Q: The target is an adenine-specific methyltransferase, with this sequence: MKQALIKGTKSDEWYTPIETVKTMLDVFPPKAGDKILLPFDTDKSNFAKVITREYDPLAIYGINDFLTKNYEFDYLITNPPYSNKDEIIARCIETGRPCVLVLPIDTLGGYKGINYLVRRI

The starting design is an 80-residue minibinder: MESRAERVARAIRRTAARLLAAARERDRRRGRRERARVTAYLVHFQRADDGSLWIHLWLWREDGVRDPVRLVLPVDDDDD

Here is the predicted structure of the unmutated complex.
Amino acid sequence: MKQALIKGTKSDEWYTPIETVKTMLDVFPPKAGDKILLPFDTDKSNFAKVITREYDPLAIYGINDFLTKNYEFDYLITNPPYSNKDEIIARCIETGRPCVLVLPIDTLGGYKGINYLVRRI
Amino acid sequence: MESRAERVARAIRRTAARLLAAARERDRRRGRRERARVTAYLVHFQRADDGSLWIHLWLWREDGVRDPVRLVLPVDDDDD
């Protein structure tokens, strides 16, 4: 792995390293024929490059208003913008479709607020 | 007013923070592989056939993915 997870650069959201993308897809692969949404990427991103080559599926790109517009897709994968993380996660949950996100740990608040999730498992 | 999905999103981050703290404690006790620090976490959502939302969390270290955690949360939070 070419150090994608340890770069710490604030601009990695533009260019997620190829090996990071491949790892995400290996852990939670899309199904054959899935229409794959890349809500915060362009056709030049490493997500776009890997997906169009390896998964033969239709990829939908866009710096679109994913938070406010509905898109038809089967699978979403992203390294989302830092600043709307909770809204993006919430939006993914609302779609009801498989979504895979990678998120930096430097945005985690203190870990002392875990009891709500424990009660709901 | 915070939505149900936003409450779940916050709970996911809090769970990731707890897992991070536990992983750091294990790393400290081992005293080795300090270079394999956790730098990110992976979240995967999948709706099961019964309507429940499956959430998988993985702590992601500099050298790879480790320590998956599976959570099963209903789409409708009972605290609503």

Where do they meet?

A: The binder's first strand pairs with the target's backbone at Cys99, Leu101, Leu103 and Ile105. Its helix lies over the target's Ile89, Ile93 and Leu108 and forms a salt bridge with Asp86, while its second strand covers the target's Met24, Val27 and Phe28. All structures and binding effects here, however plausible, are computed rather than measured.

Q: With that design as the template, round 1 mutates the binder's Arg24 to Gln. What happens?

A: This helix residue only grazes the target's Ile105. Predicted binding is about unchanged, so the template stays. Gln24 makes no lasting contact, suggesting that the arginine contributes little.

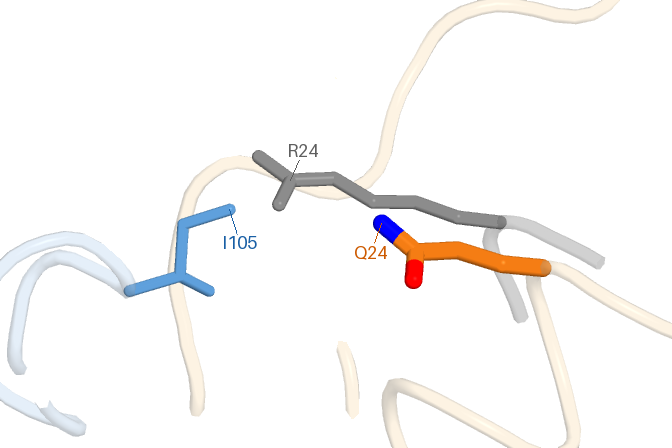
Arg24 to Gln near the target's Ile105, with the old side chain gray, the new one orange and target residues blue. In every panel, a dashed line is a polar contact in that particular model; the text follows the consensus of the predictions, so the two can differ.

Q: Round 2 combines Glu6 to Asp, Val8 to Phe and Asp78 to Glu.

A: In the helix, Glu6 brushes the target's Ala90 and Val8 rests on Ile93; Asp78 is in a free loop. The variant is a poorer predicted binder. The mutated residues keep their partners, but the binder's Phe45 loses the target's Ile89. The added ring may crowd this patch, though it is not tested alone.

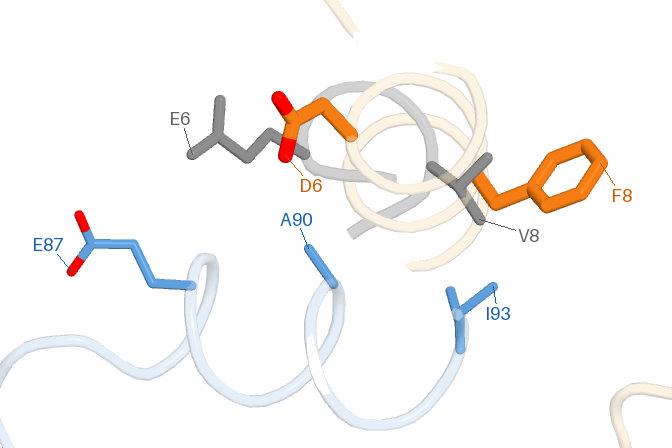
Val8 to Phe and Glu6 to Asp, with the target's Glu87, Ala90 and Ile93.

Q: What about Asp77 to Tyr in round 3?

A: Asp77, in the binder's tail, has no regular partner on the target. The mutant is an equivalent predicted binder and is not kept. The ring finds no partner either.

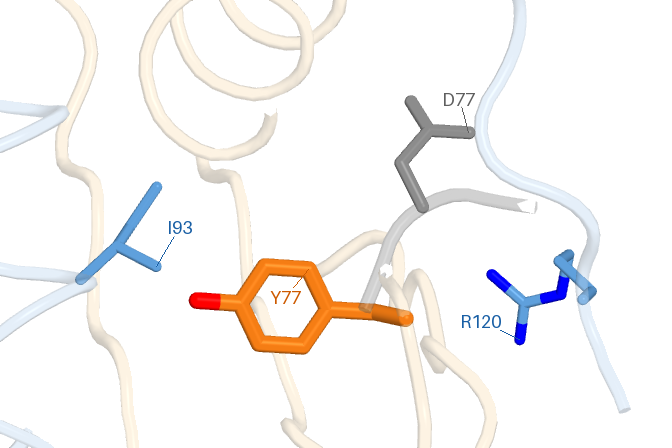
Asp77 to Tyr, with the target's Ile93 and Arg120.

Q: Round 4 takes Val43 to Asn and His44 to Tyr.

A: Both are in the first strand: Val43 bonds to the backbone of the target's Leu101, and His44 lies against Phe28 and Val100. This is a far poorer predicted binder, with no reliable placement on the target. Asparagine favors strands less than valine and tyrosine needs more room than histidine, so either could be responsible.

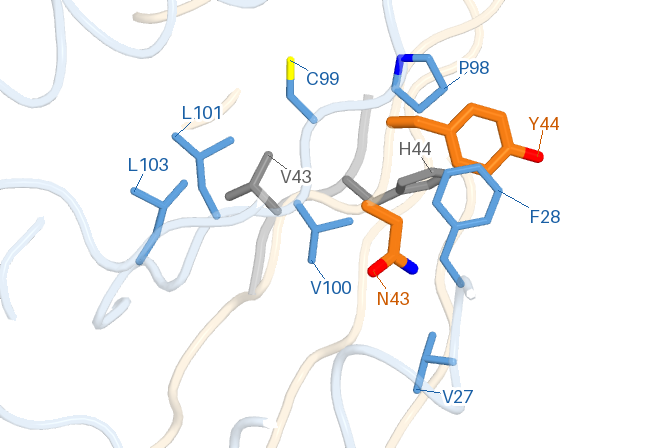
His44 to Tyr and Val43 to Asn, with the target's Phe28, Val100 and Leu101.

Q: And Glu62 to Leu with Val72 to Ser in round 5?

A: Glu62, in a loop, holds nothing on the target, and Val72, in the third strand, just reaches its Ile121. The pair gives a much poorer predicted binder that cannot be placed confidently. Such sparse contacts don't explain it; serine may weaken the binder's own sheet.

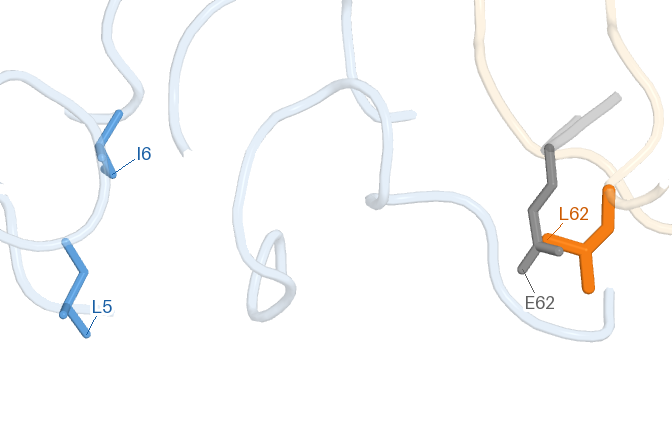
Glu62 to Leu, with the target's Leu5 and Ile6.

Q: Round 6 pairs Tyr41 to Arg with Asp77 to Glu.

A: Tyr41, in the first strand, bonds to the backbone of the target's Leu103 and leans on Leu103 and Leu108, while Asp77 is free. The result is a far poorer predicted binder, with no dependable arrangement. Suspicion falls on the charge placed among leucines, but this round cannot separate the mutations.

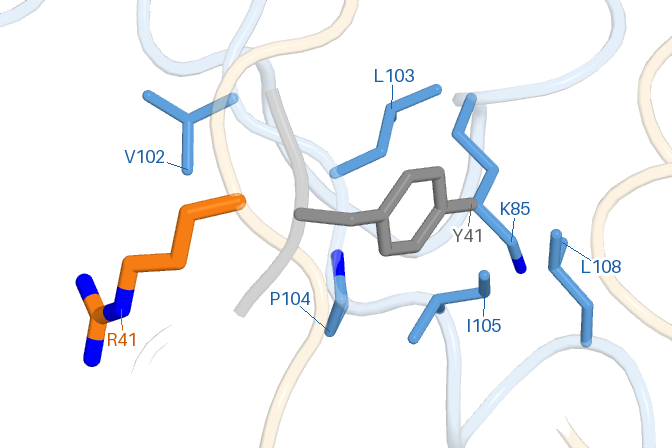
Tyr41 to Arg, with the target's Leu103, Pro104, Ile105 and Leu108.

Q: Round 7 tries Ile12 to Leu and Glu62 to Met.

A: Ile12, in the helix, skims the target's Ile89, and Glu62 has no partner. Together they make a poorer predicted binder. Neither gains a contact, but the binder moves, and its Arg13 and Ala16 lose the target's Leu108. The reshaped side chain at position 12 might seat the helix differently.

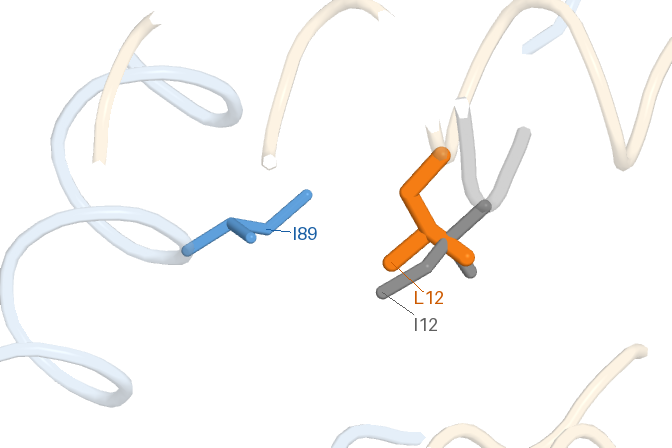
Ile12 to Leu beside the target's Ile89.

Q: Round 8 is Tyr41 to Arg alone.

A: It again removes the ring from the target's Leu103 and Leu108, and again the design is a far poorer predicted binder without a trustworthy placement. This mutation is therefore enough to account for round 6. Arginine's charged tip probably cannot replace a broad ring on a greasy surface.

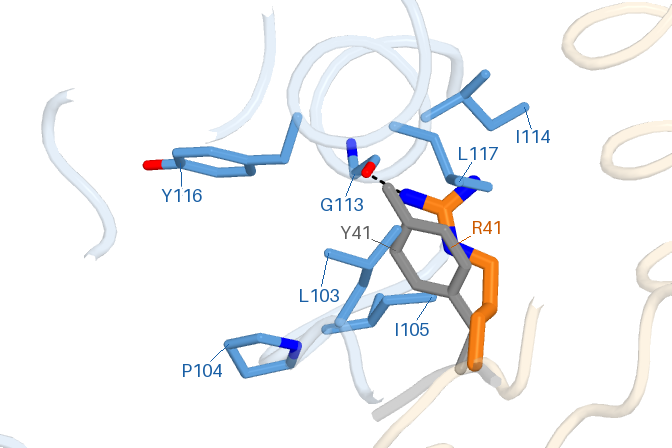
Tyr41 to Arg, with the target's Leu103, Pro104, Ile105 and Ile114.

Q: Round 9 isolates Asp78 to Glu.

A: Asp78 has no hold on the target. Predicted binding is essentially level, and the template stands. Glu78 is equally unattached, which points to the helix mutations as the trouble in round 2.

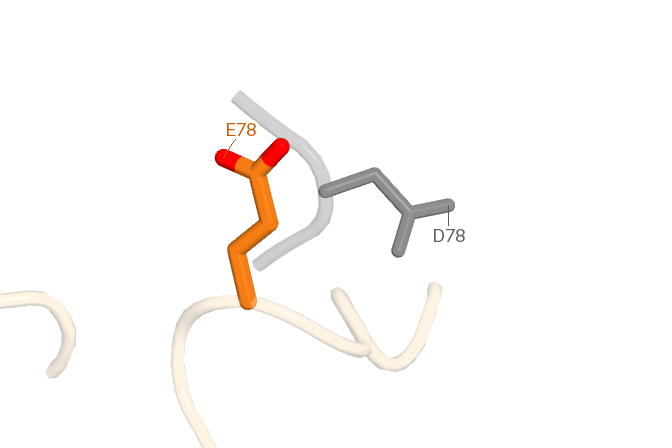
Asp78 to Glu, with the old binder laid onto the new pose and no target residue close enough to draw.

Q: How does Arg18 to Leu fare in round 10?

A: From the helix, Arg18 lightly touches the target's Tyr111, Ile114 and Val118. The mutant is neither a better nor a poorer predicted binder and is set aside. Leu18 meets the target's Tyr116 while the binder's Arg14 loses Ile114, perhaps an even trade.

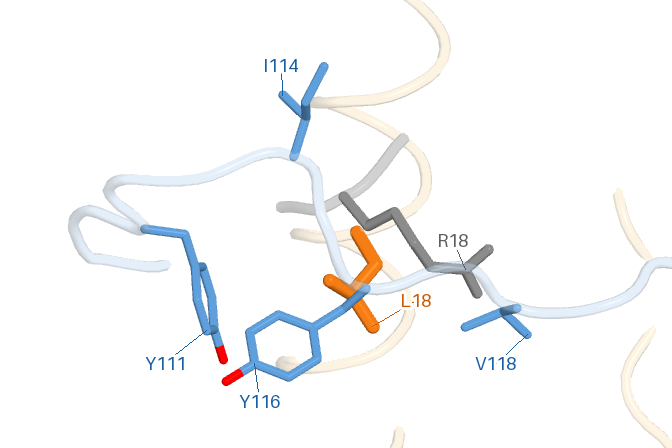
Arg18 to Leu, with the target's Tyr111, Ile114, Tyr116 and Val118.

Q: Round 11 brings Ala16 to Glu, Ala17 to Ile and Glu62 to Asp.

A: Both helix alanines sit against the target's Leu108, Ala17 also meets Tyr111, and Glu62 is free. A poorer predicted binder results. Glu16 lands near the target's like-charged Asp106, Ile17 loses contact, and the displaced helix gives up contacts with the target's Ile89, Ala90 and Ile93. Repulsion and bulk may both contribute.

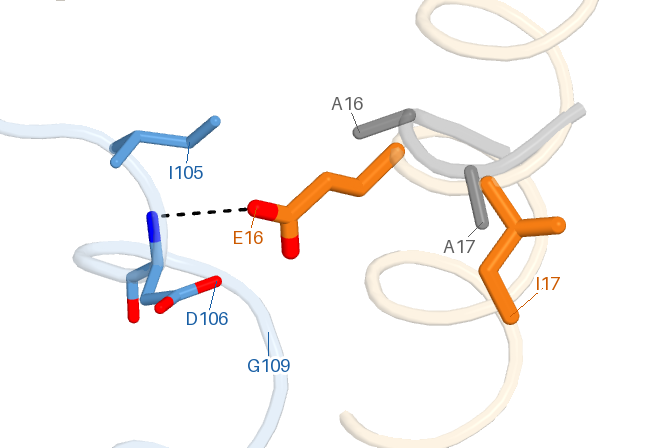
Ala16 to Glu and Ala17 to Ile, with the target's Ile105, Asp106 and Gly109 and the old binder laid onto the new pose.

Q: Round 12 has Ala17 to Leu and Arg61 to Phe.

A: Ala17 faces the target's Leu108 and Tyr111; Arg61, in the second strand, engages nothing there. This is a poorer predicted binder. Leu17 keeps Leu108 but swaps Tyr111 for Ile114 as the binder shifts, and Phe61 finds no partner. A small residue may suit position 17, though neither replacement is tested alone.

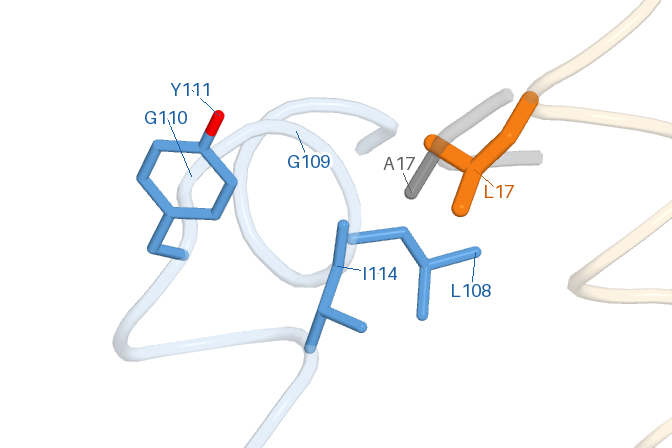
Ala17 to Leu, with the target's Leu108, Tyr111 and Ile114.

Q: Round 13 joins Ile12 to Arg, Leu42 to Phe and His44 to Phe.

A: Ile12 is at the edge of the target's Ile89. Leu42, in the first strand, nestles among its Met24, Val27, Phe28, Val100 and Val102, and His44 shares Phe28 and Val100. The design is a far poorer predicted binder, with no credible docked structure. Two phenylalanines could overfill that patch, or the arginine could disturb the helix.

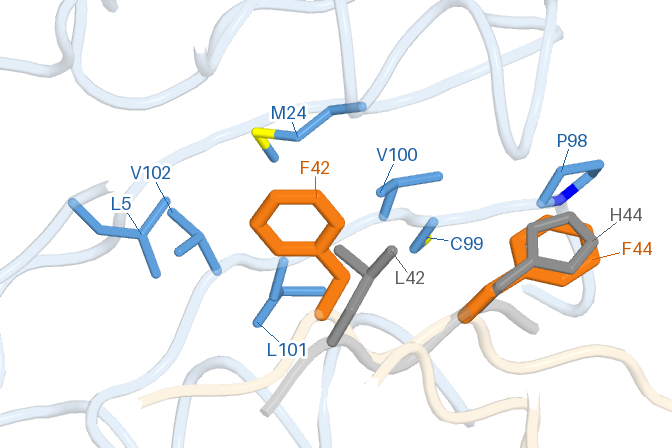
Leu42 to Phe and His44 to Phe, with the target's Met24, Val100 and Val102.

Q: Round 14 uses His44 to Lys, Glu62 to Leu and Pro74 to Val.

A: Only His44 starts with target partners, Phe28 and Val100; the others are in loops. The combination is a poorer predicted binder. Lys44 keeps both partners, Leu62 reaches the target's Ala4, and Val74 bonds to the backbone of its Ile121. But the binder moves, and its Trp58 loses the target's Phe28, which may help outweigh those gains. Since Leu62 docks here, Ser72 becomes the likelier culprit in round 5.

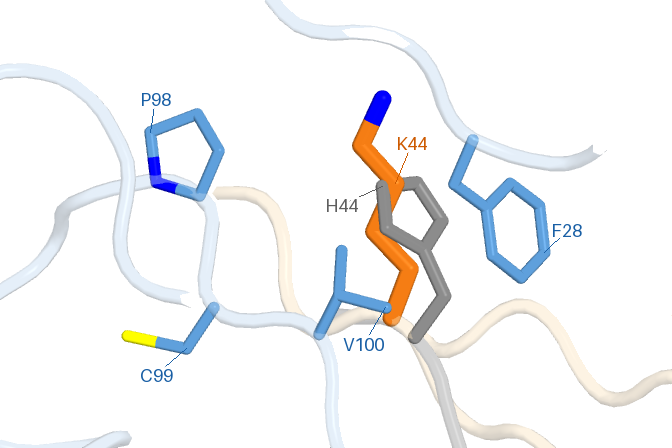
His44 to Lys, with the target's Phe28 and Val100.

Q: What does Tyr41 to Pro do in round 15?

A: Tyr41 supplies a backbone bond to the target's Leu103 and cover for Leu103 and Leu108. The mutant is a much poorer predicted binder and has no convincing placement. Like arginine, proline removes the aromatic ring, and it also lacks the amide hydrogen used in strand pairing.

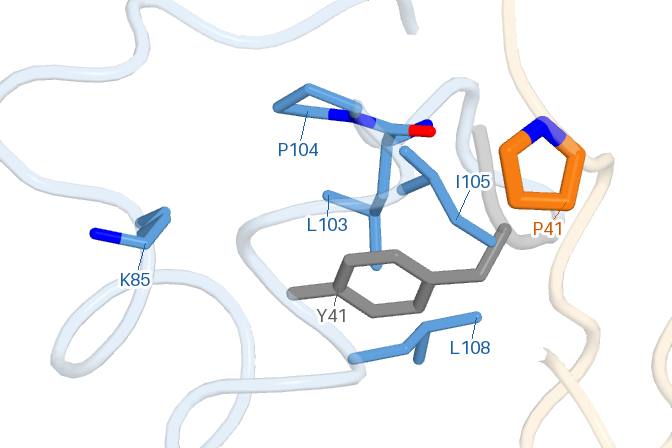
Tyr41 to Pro, with the target's Leu103, Pro104, Ile105 and Leu108.

Q: Round 16 is Ala40 to His.

A: Ala40, in the first strand, only just reaches the target's stretch from Val102 to Ile105. This is a better predicted binder and becomes the template. His40 settles against the target's Leu103 and Pro104, and the neighboring Tyr41 gains Ile105. The ring apparently fills space that alanine leaves empty.

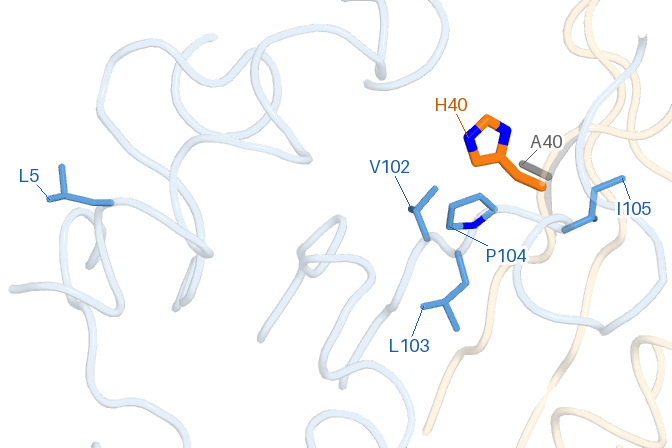
Ala40 to His, with the target's Val102, Leu103, Pro104 and Ile105.

Q: Round 17 changes Thr39 to Leu.

A: Thr39 begins the first strand, bonded to the backbone of the target's Ile105. The change yields a poorer predicted binder, so threonine stays. Leu39 keeps the bond and adds the target's Ala4, so the contacts don't explain the loss. Threonine's branching near the backbone may support the strand better.

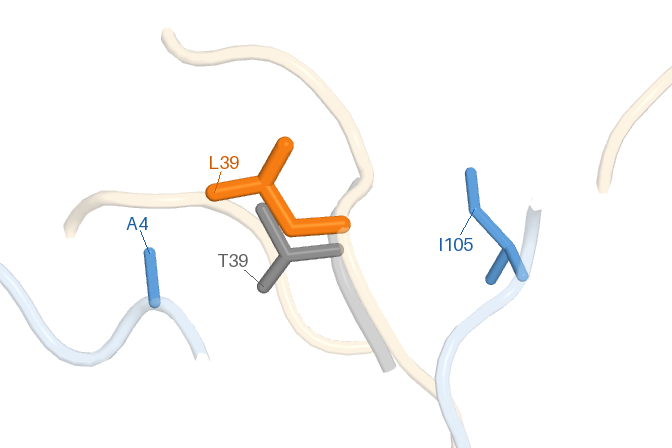
Thr39 to Leu, with the target's Ala4 and Ile105 and the old binder laid onto the new pose.

Q: Round 18 couples Val38 to Ile with Phe45 to Leu.

A: Val38, in the loop before that strand, grazes the target's Ile105. Phe45 bonds to the backbone of the target's Cys99 and sits among Ile89, Cys92, Ile93, Cys99 and Leu101. The pair makes a better predicted binder, and both enter the template. Ile38 still touches lightly, while Leu45 keeps the bond along with Cys92, Ile93 and Cys99. Leucine may fit more comfortably, but neither mutation can take sole credit.

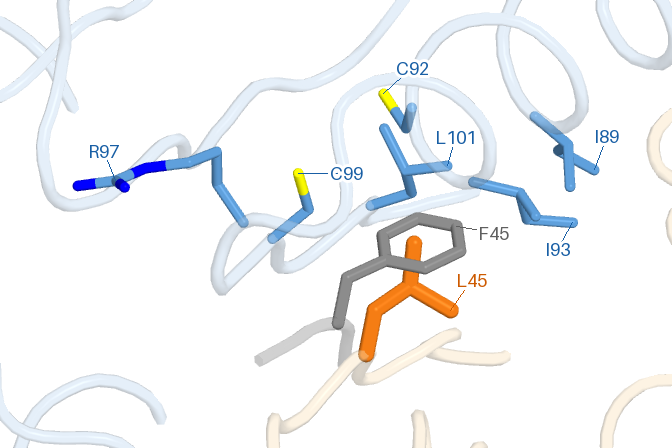
Phe45 to Leu, with the target's Ile89, Cys92, Ile93, Cys99 and Leu101.

Q: Round 19 makes Arg13 to Lys, Leu42 to Ile and Arg47 to Pro.

A: Arg13, in the helix, bridges to the target's Asp86 and touches Ile89. Leu42 meets the target's Met24, Phe28 and Val102, and Arg47, further along the strand, brushes Gly96. The outcome is a better predicted binder, and all three are kept. Lys13 preserves the salt bridge and reaches the target's Leu108 and Tyr111, Ile42 retains only Met24, and Pro47 fits against the target's loop of Gly96, Arg97 and Pro98. The new helix and loop contacts plausibly help, though their shares are unknown.

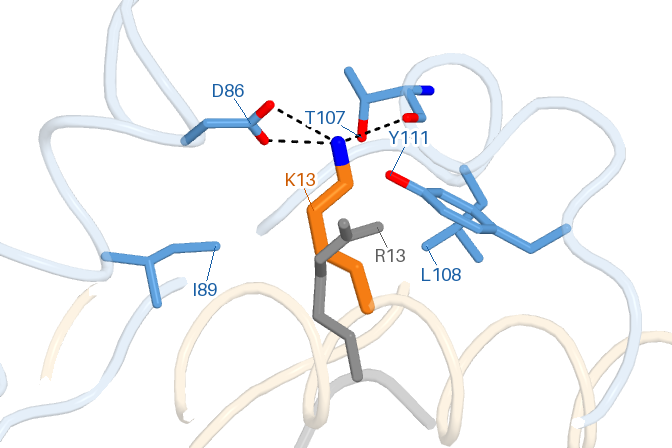
Arg13 to Lys, with the target's Asp86, Ile89, Leu108 and Tyr111.

Q: Which design is best overall?

A: That one, a far better predicted binder than the start, with a confidently modelled interface. It carries Lys13, Ile38, His40, Ile42, Leu45 and Pro47: MESRAERVARAIKRTAARLLAAARERDRRRGRRERARITHYIVHLQPADDGSLWIHLWLWREDGVRDPVRLVLPVDDDDD

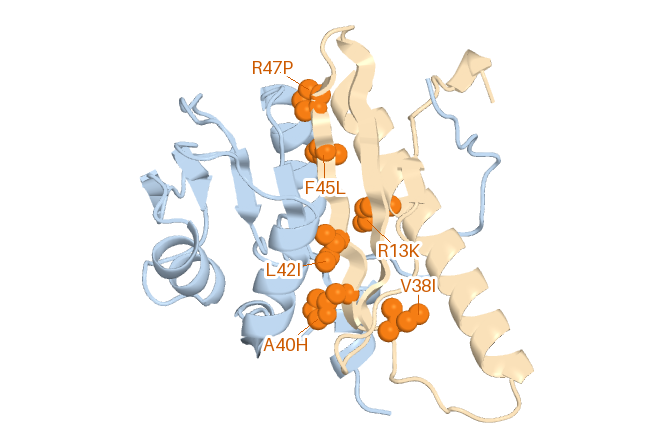
The final complex, with the target pale blue, the binder pale orange and side chains that differ from the start as orange spheres.

Q: So what does this target want from a binder?

A: The predictions favor a strand that pairs with the target's backbone through binder positions 39, 41, 43 and 45. Along it, they favor threonine at 39, histidine at 40 against the target's Pro104, and tyrosine at 41 over its Leu103 and Leu108. The best design also has medium-sized hydrophobic residues at 42, 43 and 45, histidine at 44 and proline at 47, while its Trp58 and Trp60 cover the target's helix from Thr20 to Val27.

On the binder's helix, the favored pattern is a positive charge at 13 for the target's Asp86 and small residues at 8, 16 and 17. The clearest things to avoid are arginine and proline at 41. Evidence from combined mutations also cautions against larger rings at 42 and 44, an acid near the target's Asp106, and serine at 72. The changes tried at 18, 24, 77 and 78 offer no predicted gain.